Side-chain swaps in a minibinder against a complex I subunit

The target was a protostome NADH dehydrogenase [ubiquinone] 1 alpha subcomplex subunit 2: MSVRLAGTALREIRIHVCQKSPASAGVRAFIENDYVGIKKANPQFPILIREASGIVPRVFARYEHGVERVATLEDLSRENVKSTITQLASQK

The starting binder had 63 residues: GSEENLPRLEPSPIYEDKGLIIVGLIFPLKKAKFPIKFELTPEEFKTEFEKKVLRYYEIIANN

This is the structural model for those sequences.
């Protein structure tokens, strides 16, 4: 099931990921399996990936009017990473 | 770009921050843009960067 981003208050997603750490395993699985499908369903929506050794996996959501929210992705499963992003897309 | 063996990539400036090399690339595939930023030690830049680019290209191109 793709994540709906169009028609929300959400304007940008940034995702931090470590290429090797166990803490980022769910984020890596999300990028490998879900990220492209979400981009294809939302081709004009900016989703930035930032990869760095040792980075703590997080997602940053930027909304209209300059609001920003941050959620940890540390130790989350692939599905919980997807759910976290879906939840952010439903917020303001 | 005119890179014959990779998809068209739109590079951003390479710069250093706190001893890391910061490289941003945009993969323009599947009618979309996939901006990916790498933070690399100098050693990772020398030895890992090309592999990282290929990995993301494969993820994007094959899904």
């Amino acid at each position: 099931m793709s994540v709906r981003l169009a028609g929300t208050a959400l304007r940008e997603i940034r995702i931090h990921v470590c290429q090797k750490s166990p803490a980022s395993a769910g984020v890596r699985a999300f990028i490998e399996n879900d990220y492209v499908g979400i981009k294809k369903a939302n081709p004009q929506f900016p989703i930035l990936i930032r990869e760095a050794s040792g980075i703590v996996p997080r997602v940053f959501a930027r909304y209209e009017h300059g609001v920003e929210r941050v959620a940890t992705l540390e130790d989350l499963s692939r599905e919980n990473v997807k759910s976290t992003i879906t939840q952010l897309a439903s917020q303001k | 770009g005119s890179e014959e063996n990779l998809p068209r990539l739109e590079p951003s400036p390479i710069y250093e921050d706190k001893g890391l090399i910061i490289v941003g690339l945009i993969f323009p595939l599947k009618k979309a843009k996939f901006p990916i930023k790498f933070e690399l030690t100098p050693e990772e830049f020398k030895t890992e960067f090309e592999k990282k680019v290929l990995r993301y290209y494969e993820i994007i191109a094959n899904n």

The site centred on the target strand from Ile47 to Ala52, which paired with the binder's third strand through backbone hydrogen bonds. Beside it, the target helix carrying Ile31, Glu32, Tyr35, Val36, Lys39 and Lys40 offered both apolar and charged surfaces. All structures and shifts in binding came from computation, not experiment.

1. The first mutant changed proline 28 to lysine, in the binder's second strand, where the proline had no lasting target contact. Predicted binding versus the starting design was stronger, and the swap was kept. Lys28 made no steady contact either, but binder Lys30 no longer lay against target Lys40, which may have relieved charge repulsion.

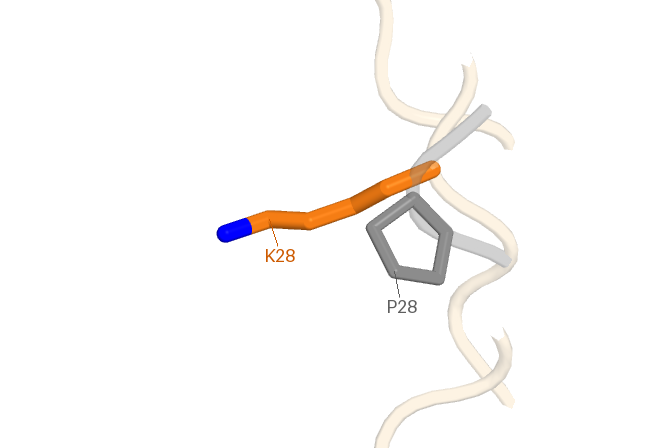
Proline 28 to lysine, old side chain gray and new orange, with no target residue (blue in other close-ups) near enough to draw. These views use one predicted model apiece and draw its polar contacts as dashes; the discussion ignores those that don't recur across predictions.

2. Leucine 29 to phenylalanine came with lysine 52 to methionine. Leu29 had grazed target Lys40, while Lys52, on the binder's helix, formed a salt bridge with target Glu51. Against the best design so far, this mutant ranked far lower for predicted binding. No reliable pose emerged. Methionine cannot form that bridge, a plausible cost, though neither swap was tested alone.

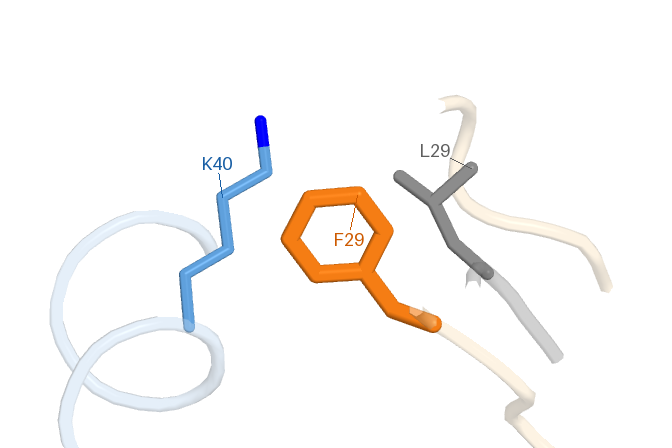
Leucine 29 to phenylalanine, overlaid on the earlier pose beside target Lys40.

3. Phenylalanine 38 to asparagine was paired with arginine 55 to tyrosine. Phe38, on the pairing strand, had rested on target Glu51, and the helical Arg55 brushed target Glu32. With these swaps, predicted binding went down sharply. The complex could not be modelled with confidence, so lost aromatic packing was only a possible explanation.

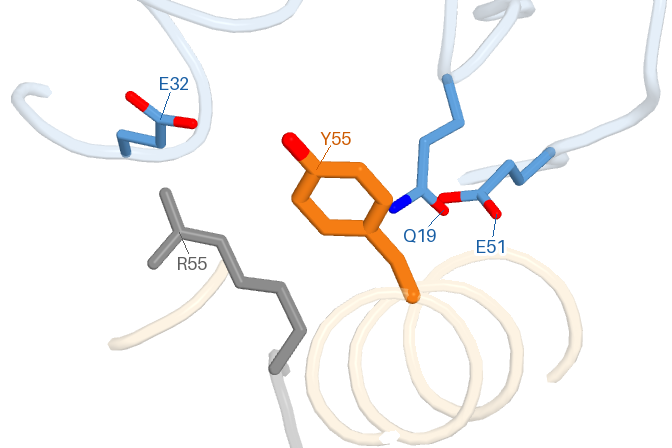
Arginine 55 to tyrosine, overlaid on the earlier pose near target Gln19, Glu32 and Glu51.

4. Phenylalanine 38 to tryptophan enlarged the ring that lay against target Glu51. The prediction put this binder far below the best design so far. The pose shifted, and Trp38 had no persistent target contact, suggesting that the bulkier indole fitted this position poorly.

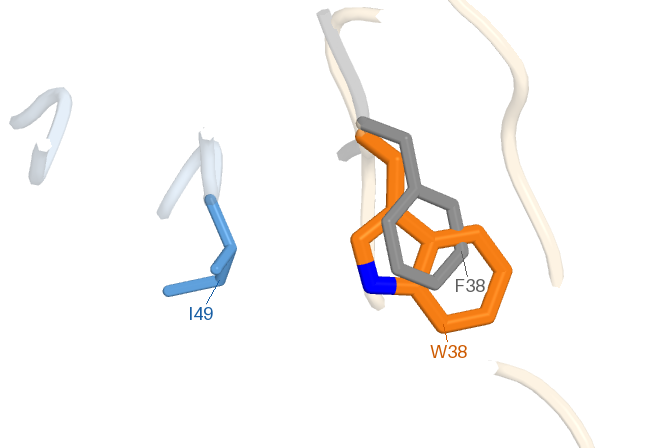
Phenylalanine 38 to tryptophan near target Ile49, with the old binder overlaid on the new pose.

5. Proline 35 to tryptophan and lysine 37 to glutamate altered the pairing strand. Pro35 had touched target Leu48 and Lys37 target Arg50, and between them their backbones bonded to target Ile49 and Glu51. Versus the best design so far, computed binding was stronger, and both swaps were carried forward. The backbone bonds survived, Trp35 additionally reached target Pro46, Glu37 formed a salt bridge with Arg50, and binder Ile36 met target Tyr35. Broader packing, better charge matching or both may have helped.

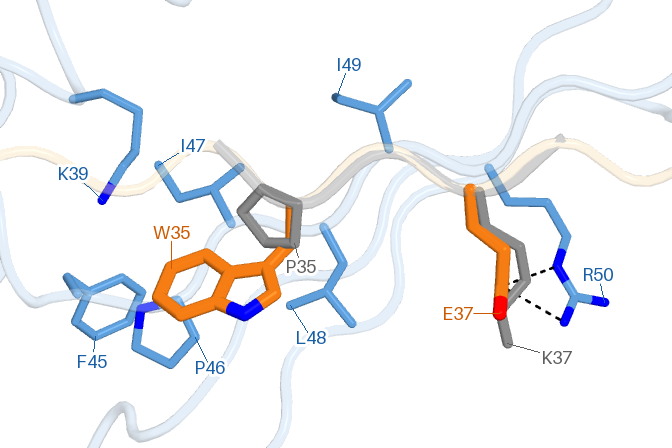
Proline 35 to tryptophan and lysine 37 to glutamate, with target Pro46, Leu48, Ile49 and Arg50.

6. Glutamate 44 to aspartate and lysine 52 to alanine shortened two side chains on the binder's helix. Glu44 had hydrogen-bonded to target Ser53, and Lys52 paired with target Glu51. Benchmarked against the best design so far, the mutant ranked much lower for modelled binding. It gave no trustworthy pose. Losing the lysine's charge was again a suspect, although aspartate might also have fallen short of Ser53.

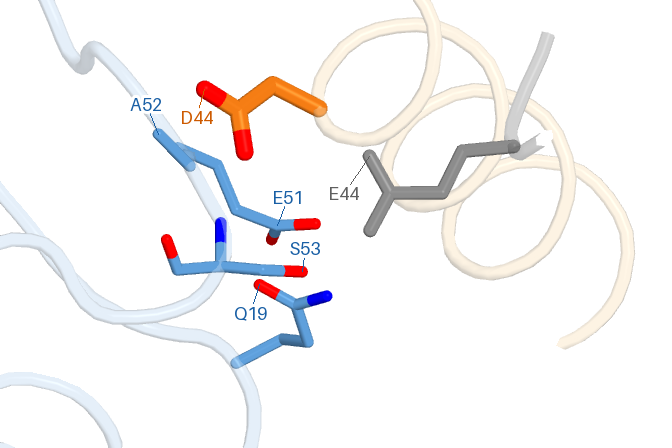
Glutamate 44 to aspartate, overlaid on the earlier pose near target Glu51, Ala52 and Ser53.

7. Isoleucine 60 to phenylalanine replaced a helix residue that only skimmed target Val36. With this swap, expected binding fell steeply. Phe60 reached target Tyr35, but binder Ile36 lost that tyrosine, binder Tyr56 left target Ile49, and binder Arg55 switched from target Glu51 to Glu32. The larger ring probably disrupted neighbouring packing worth more than its own contact.

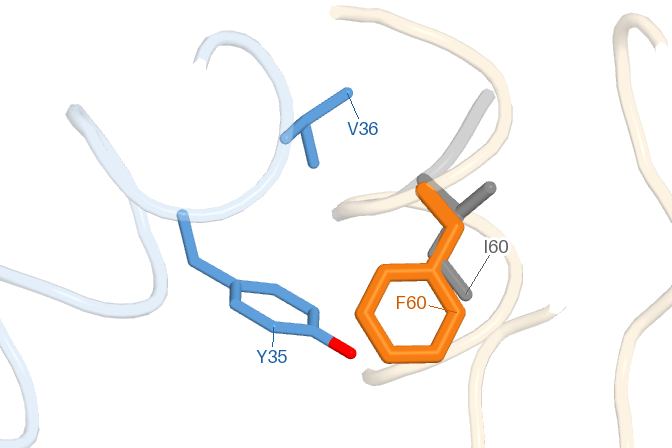
Isoleucine 60 to phenylalanine, with target Tyr35 and Val36.

8. Tryptophan 35 to alanine accompanied arginine 55 to tyrosine. Trp35 had covered target Pro46 and Leu48, and Arg55 bridged to target Glu51. This binder was predicted to rank alongside the best design so far and was not kept. Ala35 retained only the backbone bond to target Ile49, Tyr55 packed against and hydrogen-bonded to target Glu32, and binder Tyr56 lost Ile49. Neither old side chain seemed essential, unless the swaps offset each other, which cast suspicion on Asn38 in mutant 3.

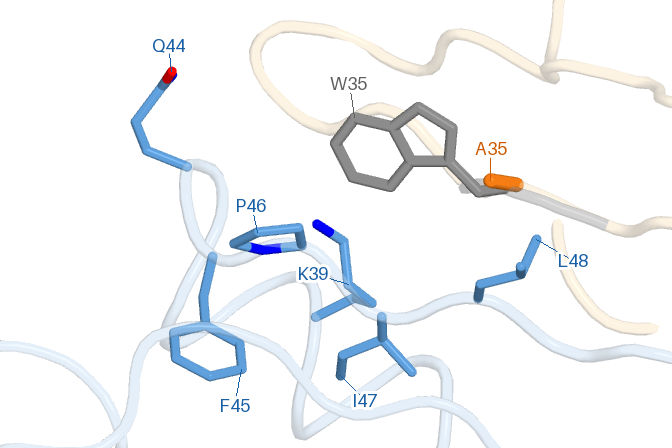
Tryptophan 35 to alanine, with target Pro46, Ile47 and Leu48.

9. Lysine 31 to phenylalanine was combined with glutamate 37 to asparagine. Lys31, in a loop, had lightly touched target Pro43 and Gln44, while Glu37 paired with target Arg50. Predicted binding was weaker than for the best design so far. Phe31 leaned on target Lys40, Asn37 kept its packing and backbone bonds without the salt bridge, and binder Arg55 gained a bridge to target Glu32. These contacts did not settle which swap was responsible.

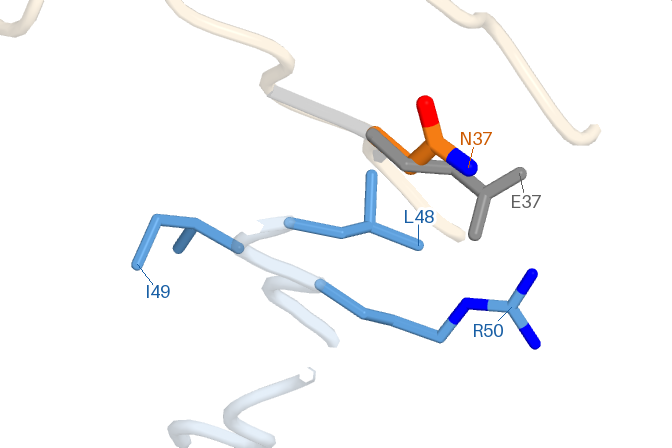
Glutamate 37 to asparagine, with target Leu48, Ile49 and Arg50.

10. Next came alanine 32 to methionine and arginine 55 to lysine. Ala32 had sat against target Pro43, and Arg55 bridged to target Glu51. Compared with the best design so far, the mutant ranked about equally for computed binding and was set aside. Met32 added packing against target Lys39 and Lys40, and Lys55 preserved the bridge. Contact with flexible lysines perhaps offered little.

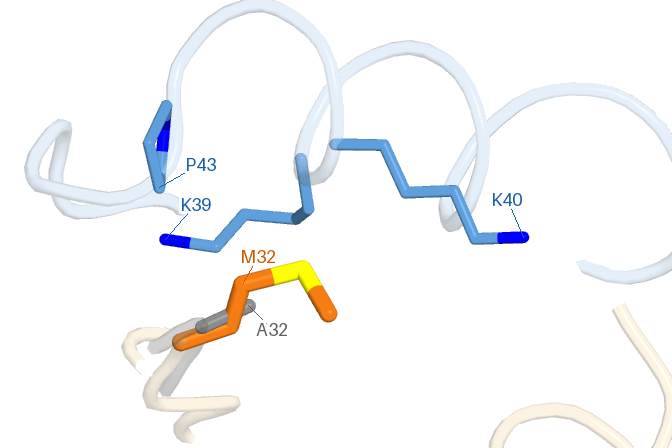
Alanine 32 to methionine, with target Lys39, Lys40 and Pro43.

11. Tryptophan 35 to lysine and lysine 52 to serine replaced the ring over target Pro46 and Leu48 and a charged partner of target Glu51. Once both were made, modelled binding dropped heavily. Lys35 touched Leu48 but lacked the backbone bond to target Ile49, and Ser52 offered Glu51 only a hydrogen bond. Contacts with target Pro43, Tyr35 and Ile31 were lost elsewhere. Frayed strand pairing and the missing salt bridge could each have contributed.

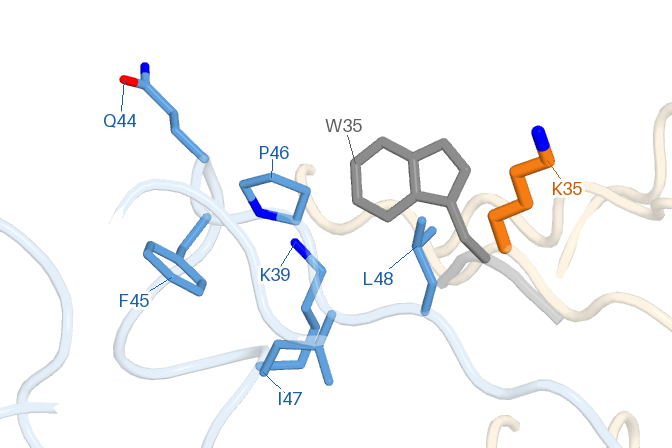
Tryptophan 35 to lysine, with target Lys39, Pro46 and Leu48.

12. Phenylalanine 34 to valine and isoleucine 59 to lysine both faced the target helix, where Phe34 had contacted Tyr35, Val36 and Lys39, and Ile59 had met Ile31 and Glu32. The binder was predicted to fall far below the best design so far. Val34 retained only target Tyr35 and Lys59 only target Glu32, while binder Ile36, Tyr56 and Asn63 also lost contacts. A smaller residue and a charged one probably covered this apolar patch poorly.

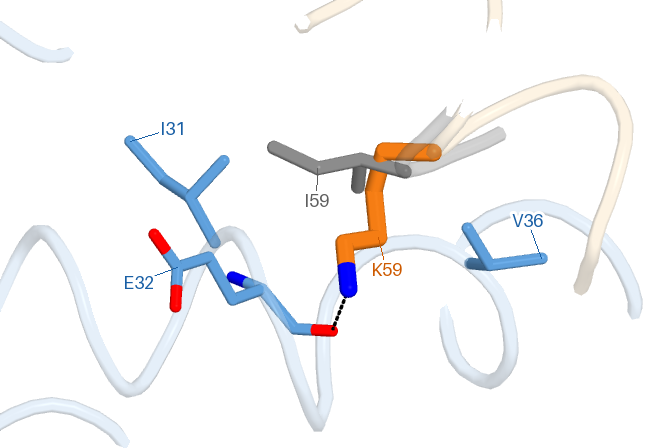
Isoleucine 59 to lysine, with target Ile31, Glu32 and Val36.

13. Glutamate 37 to histidine changed a salt-bridge partner of target Arg50. Versus the best design so far, predicted binding was roughly equivalent, and glutamate stayed. His37 packed against target Leu48 instead and kept the backbone bonds to target Ile49 and Glu51. The bridge therefore appeared replaceable, at least by other packing.

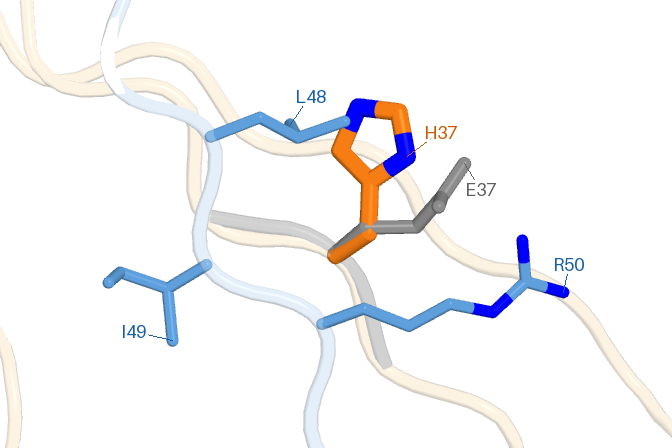
Glutamate 37 to histidine, with target Leu48, Ile49 and Arg50.

14. Phenylalanine 34 to glutamate came with glutamate 39 to isoleucine. Phe34 had lain against the target helix, while Glu39 bridged to target Arg50 and touched target Ala52. Set against the best design so far, this mutant ranked far lower for expected binding. Glu34 paired with target Lys39 but missed target Tyr35 and Val36, which binder Phe27 and Leu29 now contacted. Ile39 packed against Arg50 without a bridge, and binder Lys33 and Trp35 lost their backbone bonds to the target. The new contacts apparently could not repay those losses.

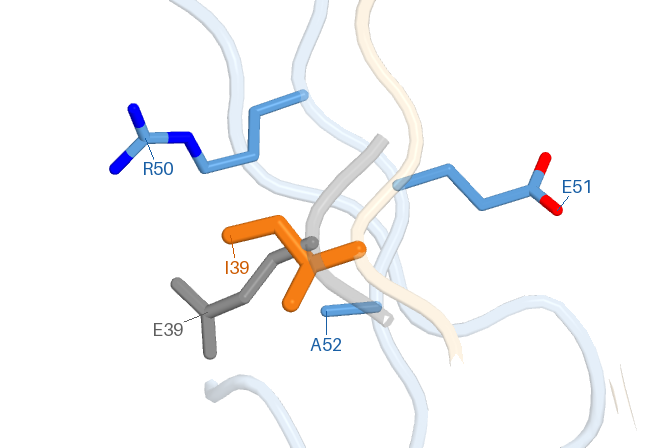
Glutamate 39 to isoleucine, with target Arg50, Glu51 and Ala52.

15. Glutamate 37 to valine was joined by tyrosine 56 to glutamine. Glu37 had paired with target Arg50, and the helical Tyr56 packed against target Ile49 and hydrogen-bonded to target Glu51. With these swaps, computed binding went far down. There was no dependable pose. Since position 37 had tolerated histidine, losing the tyrosine seemed the likelier cause, though valine could not be cleared.

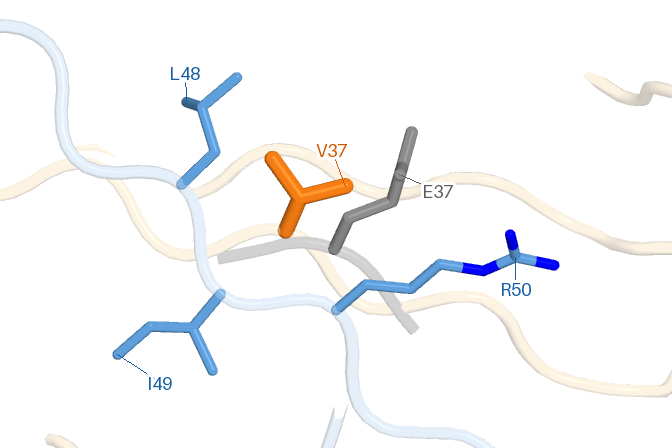
Glutamate 37 to valine, overlaid on the earlier pose beside target Leu48, Ile49 and Arg50.

16. Tryptophan 35 to methionine exchanged the ring on target Pro46 and Leu48 for a flexible apolar chain. The prediction placed this binder level with the best design so far, and tryptophan stayed. Met35 preserved that packing and the backbone bond, although binder Arg55 lost its bridge to target Glu51 and binder Tyr56 left target Ile49. An aromatic ring seemed unnecessary here.

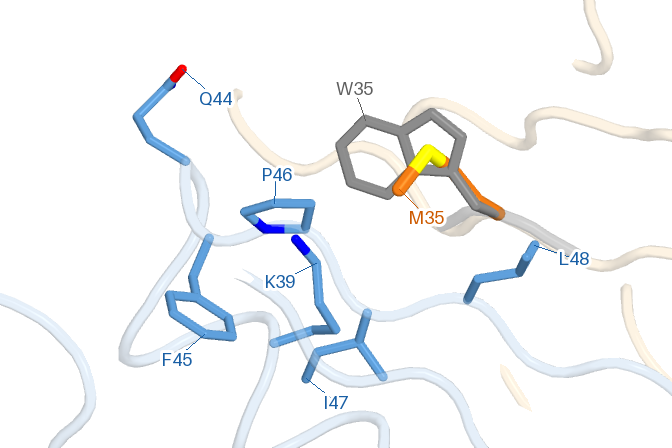
Tryptophan 35 to methionine, with target Pro46, Ile47 and Leu48.

17. Proline 11 to isoleucine and proline 13 to lysine lay in the binder's first strand, where neither proline had steady target contact. Modelled binding versus the best design so far was stronger, and both swaps were kept. The new residues made no lasting contact either, so the interface did not explain the gain. Proline lacks a backbone amide hydrogen, and replacing it may have steadied the binder's sheet.

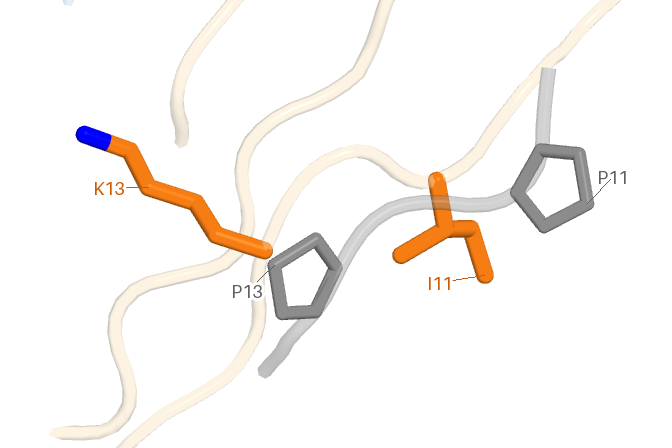
Proline 11 to isoleucine and proline 13 to lysine, with no target residue near enough to draw.

18. Isoleucine 22 to valine trimmed a second-strand residue that just brushed target Arg50. Benchmarked against the best design so far, it ranked about equally for predicted binding and was not adopted. Val22 made the same glancing contact, so the missing methyl group probably mattered little.

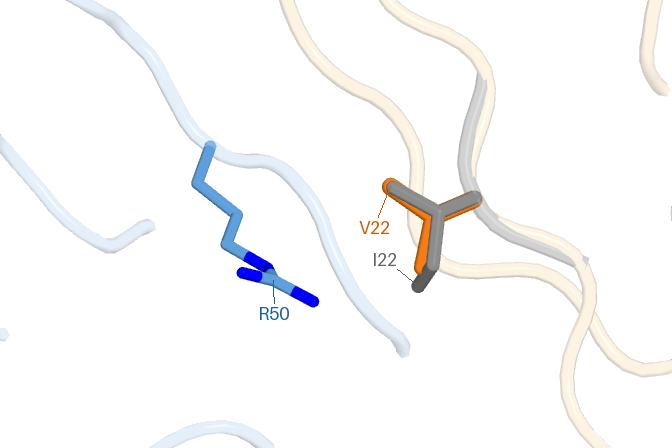
Isoleucine 22 to valine, with target Arg50.

19. Phenylalanine 38 to tryptophan was tried with glutamate 44 to lysine. Phe38 had rested on target Glu51, and Glu44 hydrogen-bonded to target Ser53. This binder was predicted to rank below the best design so far. Trp38 held on to Glu51 this time and binder Tyr56 gained target Ile31, but Lys44 lost the hydrogen bond and approached target Lys20. Repulsion, the larger ring or both may have been responsible.

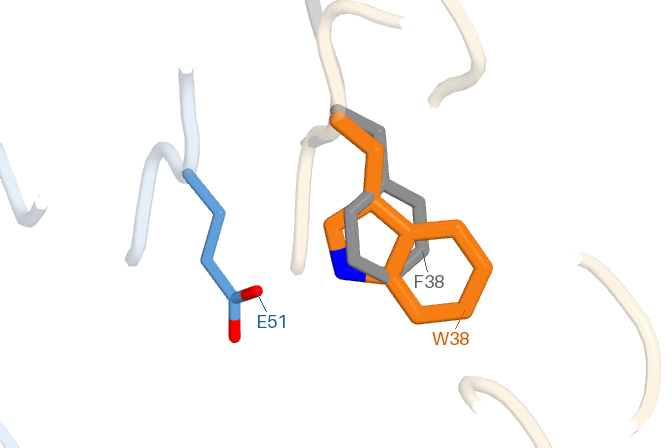
Phenylalanine 38 to tryptophan, with target Glu51.

The best design overall was mutant 17, predicted to bind far better than the start. It carried proline 11 to isoleucine, proline 13 to lysine, proline 28 to lysine, proline 35 to tryptophan and lysine 37 to glutamate: GSEENLPRLEISKIYEDKGLIIVGLIFKLKKAKFWIEFELTPEEFKTEFEKKVLRYYEIIANN

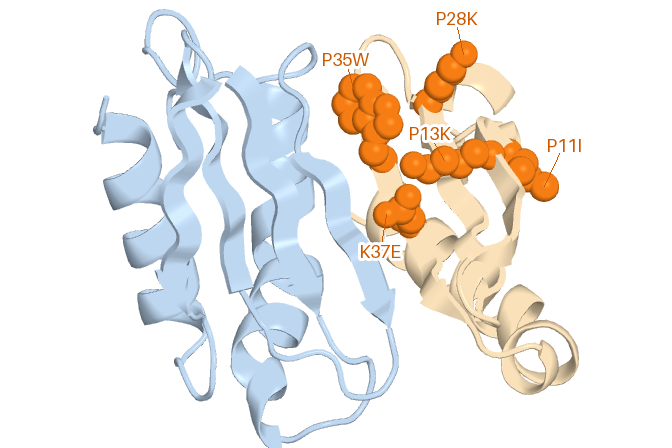
The final complex, target pale blue and binder pale orange, with side chains that differ from the start as orange spheres.

The predictions favored a binder whose backbone at positions 35, 37 and 39 paired with target Ile49 and Glu51. Side chains there had some freedom: tryptophan or methionine served at 35, and glutamate or histidine at 37. Around that strand they favored apolar packing, with binder Phe34 and Ile59 on the target helix, Ile36 and Tyr56 on target Ile49, and Phe38 on target Glu51. The preferred polar partners were binder Lys52 for target Glu51, Glu39 for target Arg50, and Glu44 for target Ser53. Most of these preferences rested on paired swaps, and Ile36 was never varied.

The predictions also favored fewer prolines in the binder's supporting strands. They argued against tryptophan at binder position 38, phenylalanine at 60, and combinations that removed the positive charge at 52 or the aromatic ring at 34, 38 or 56.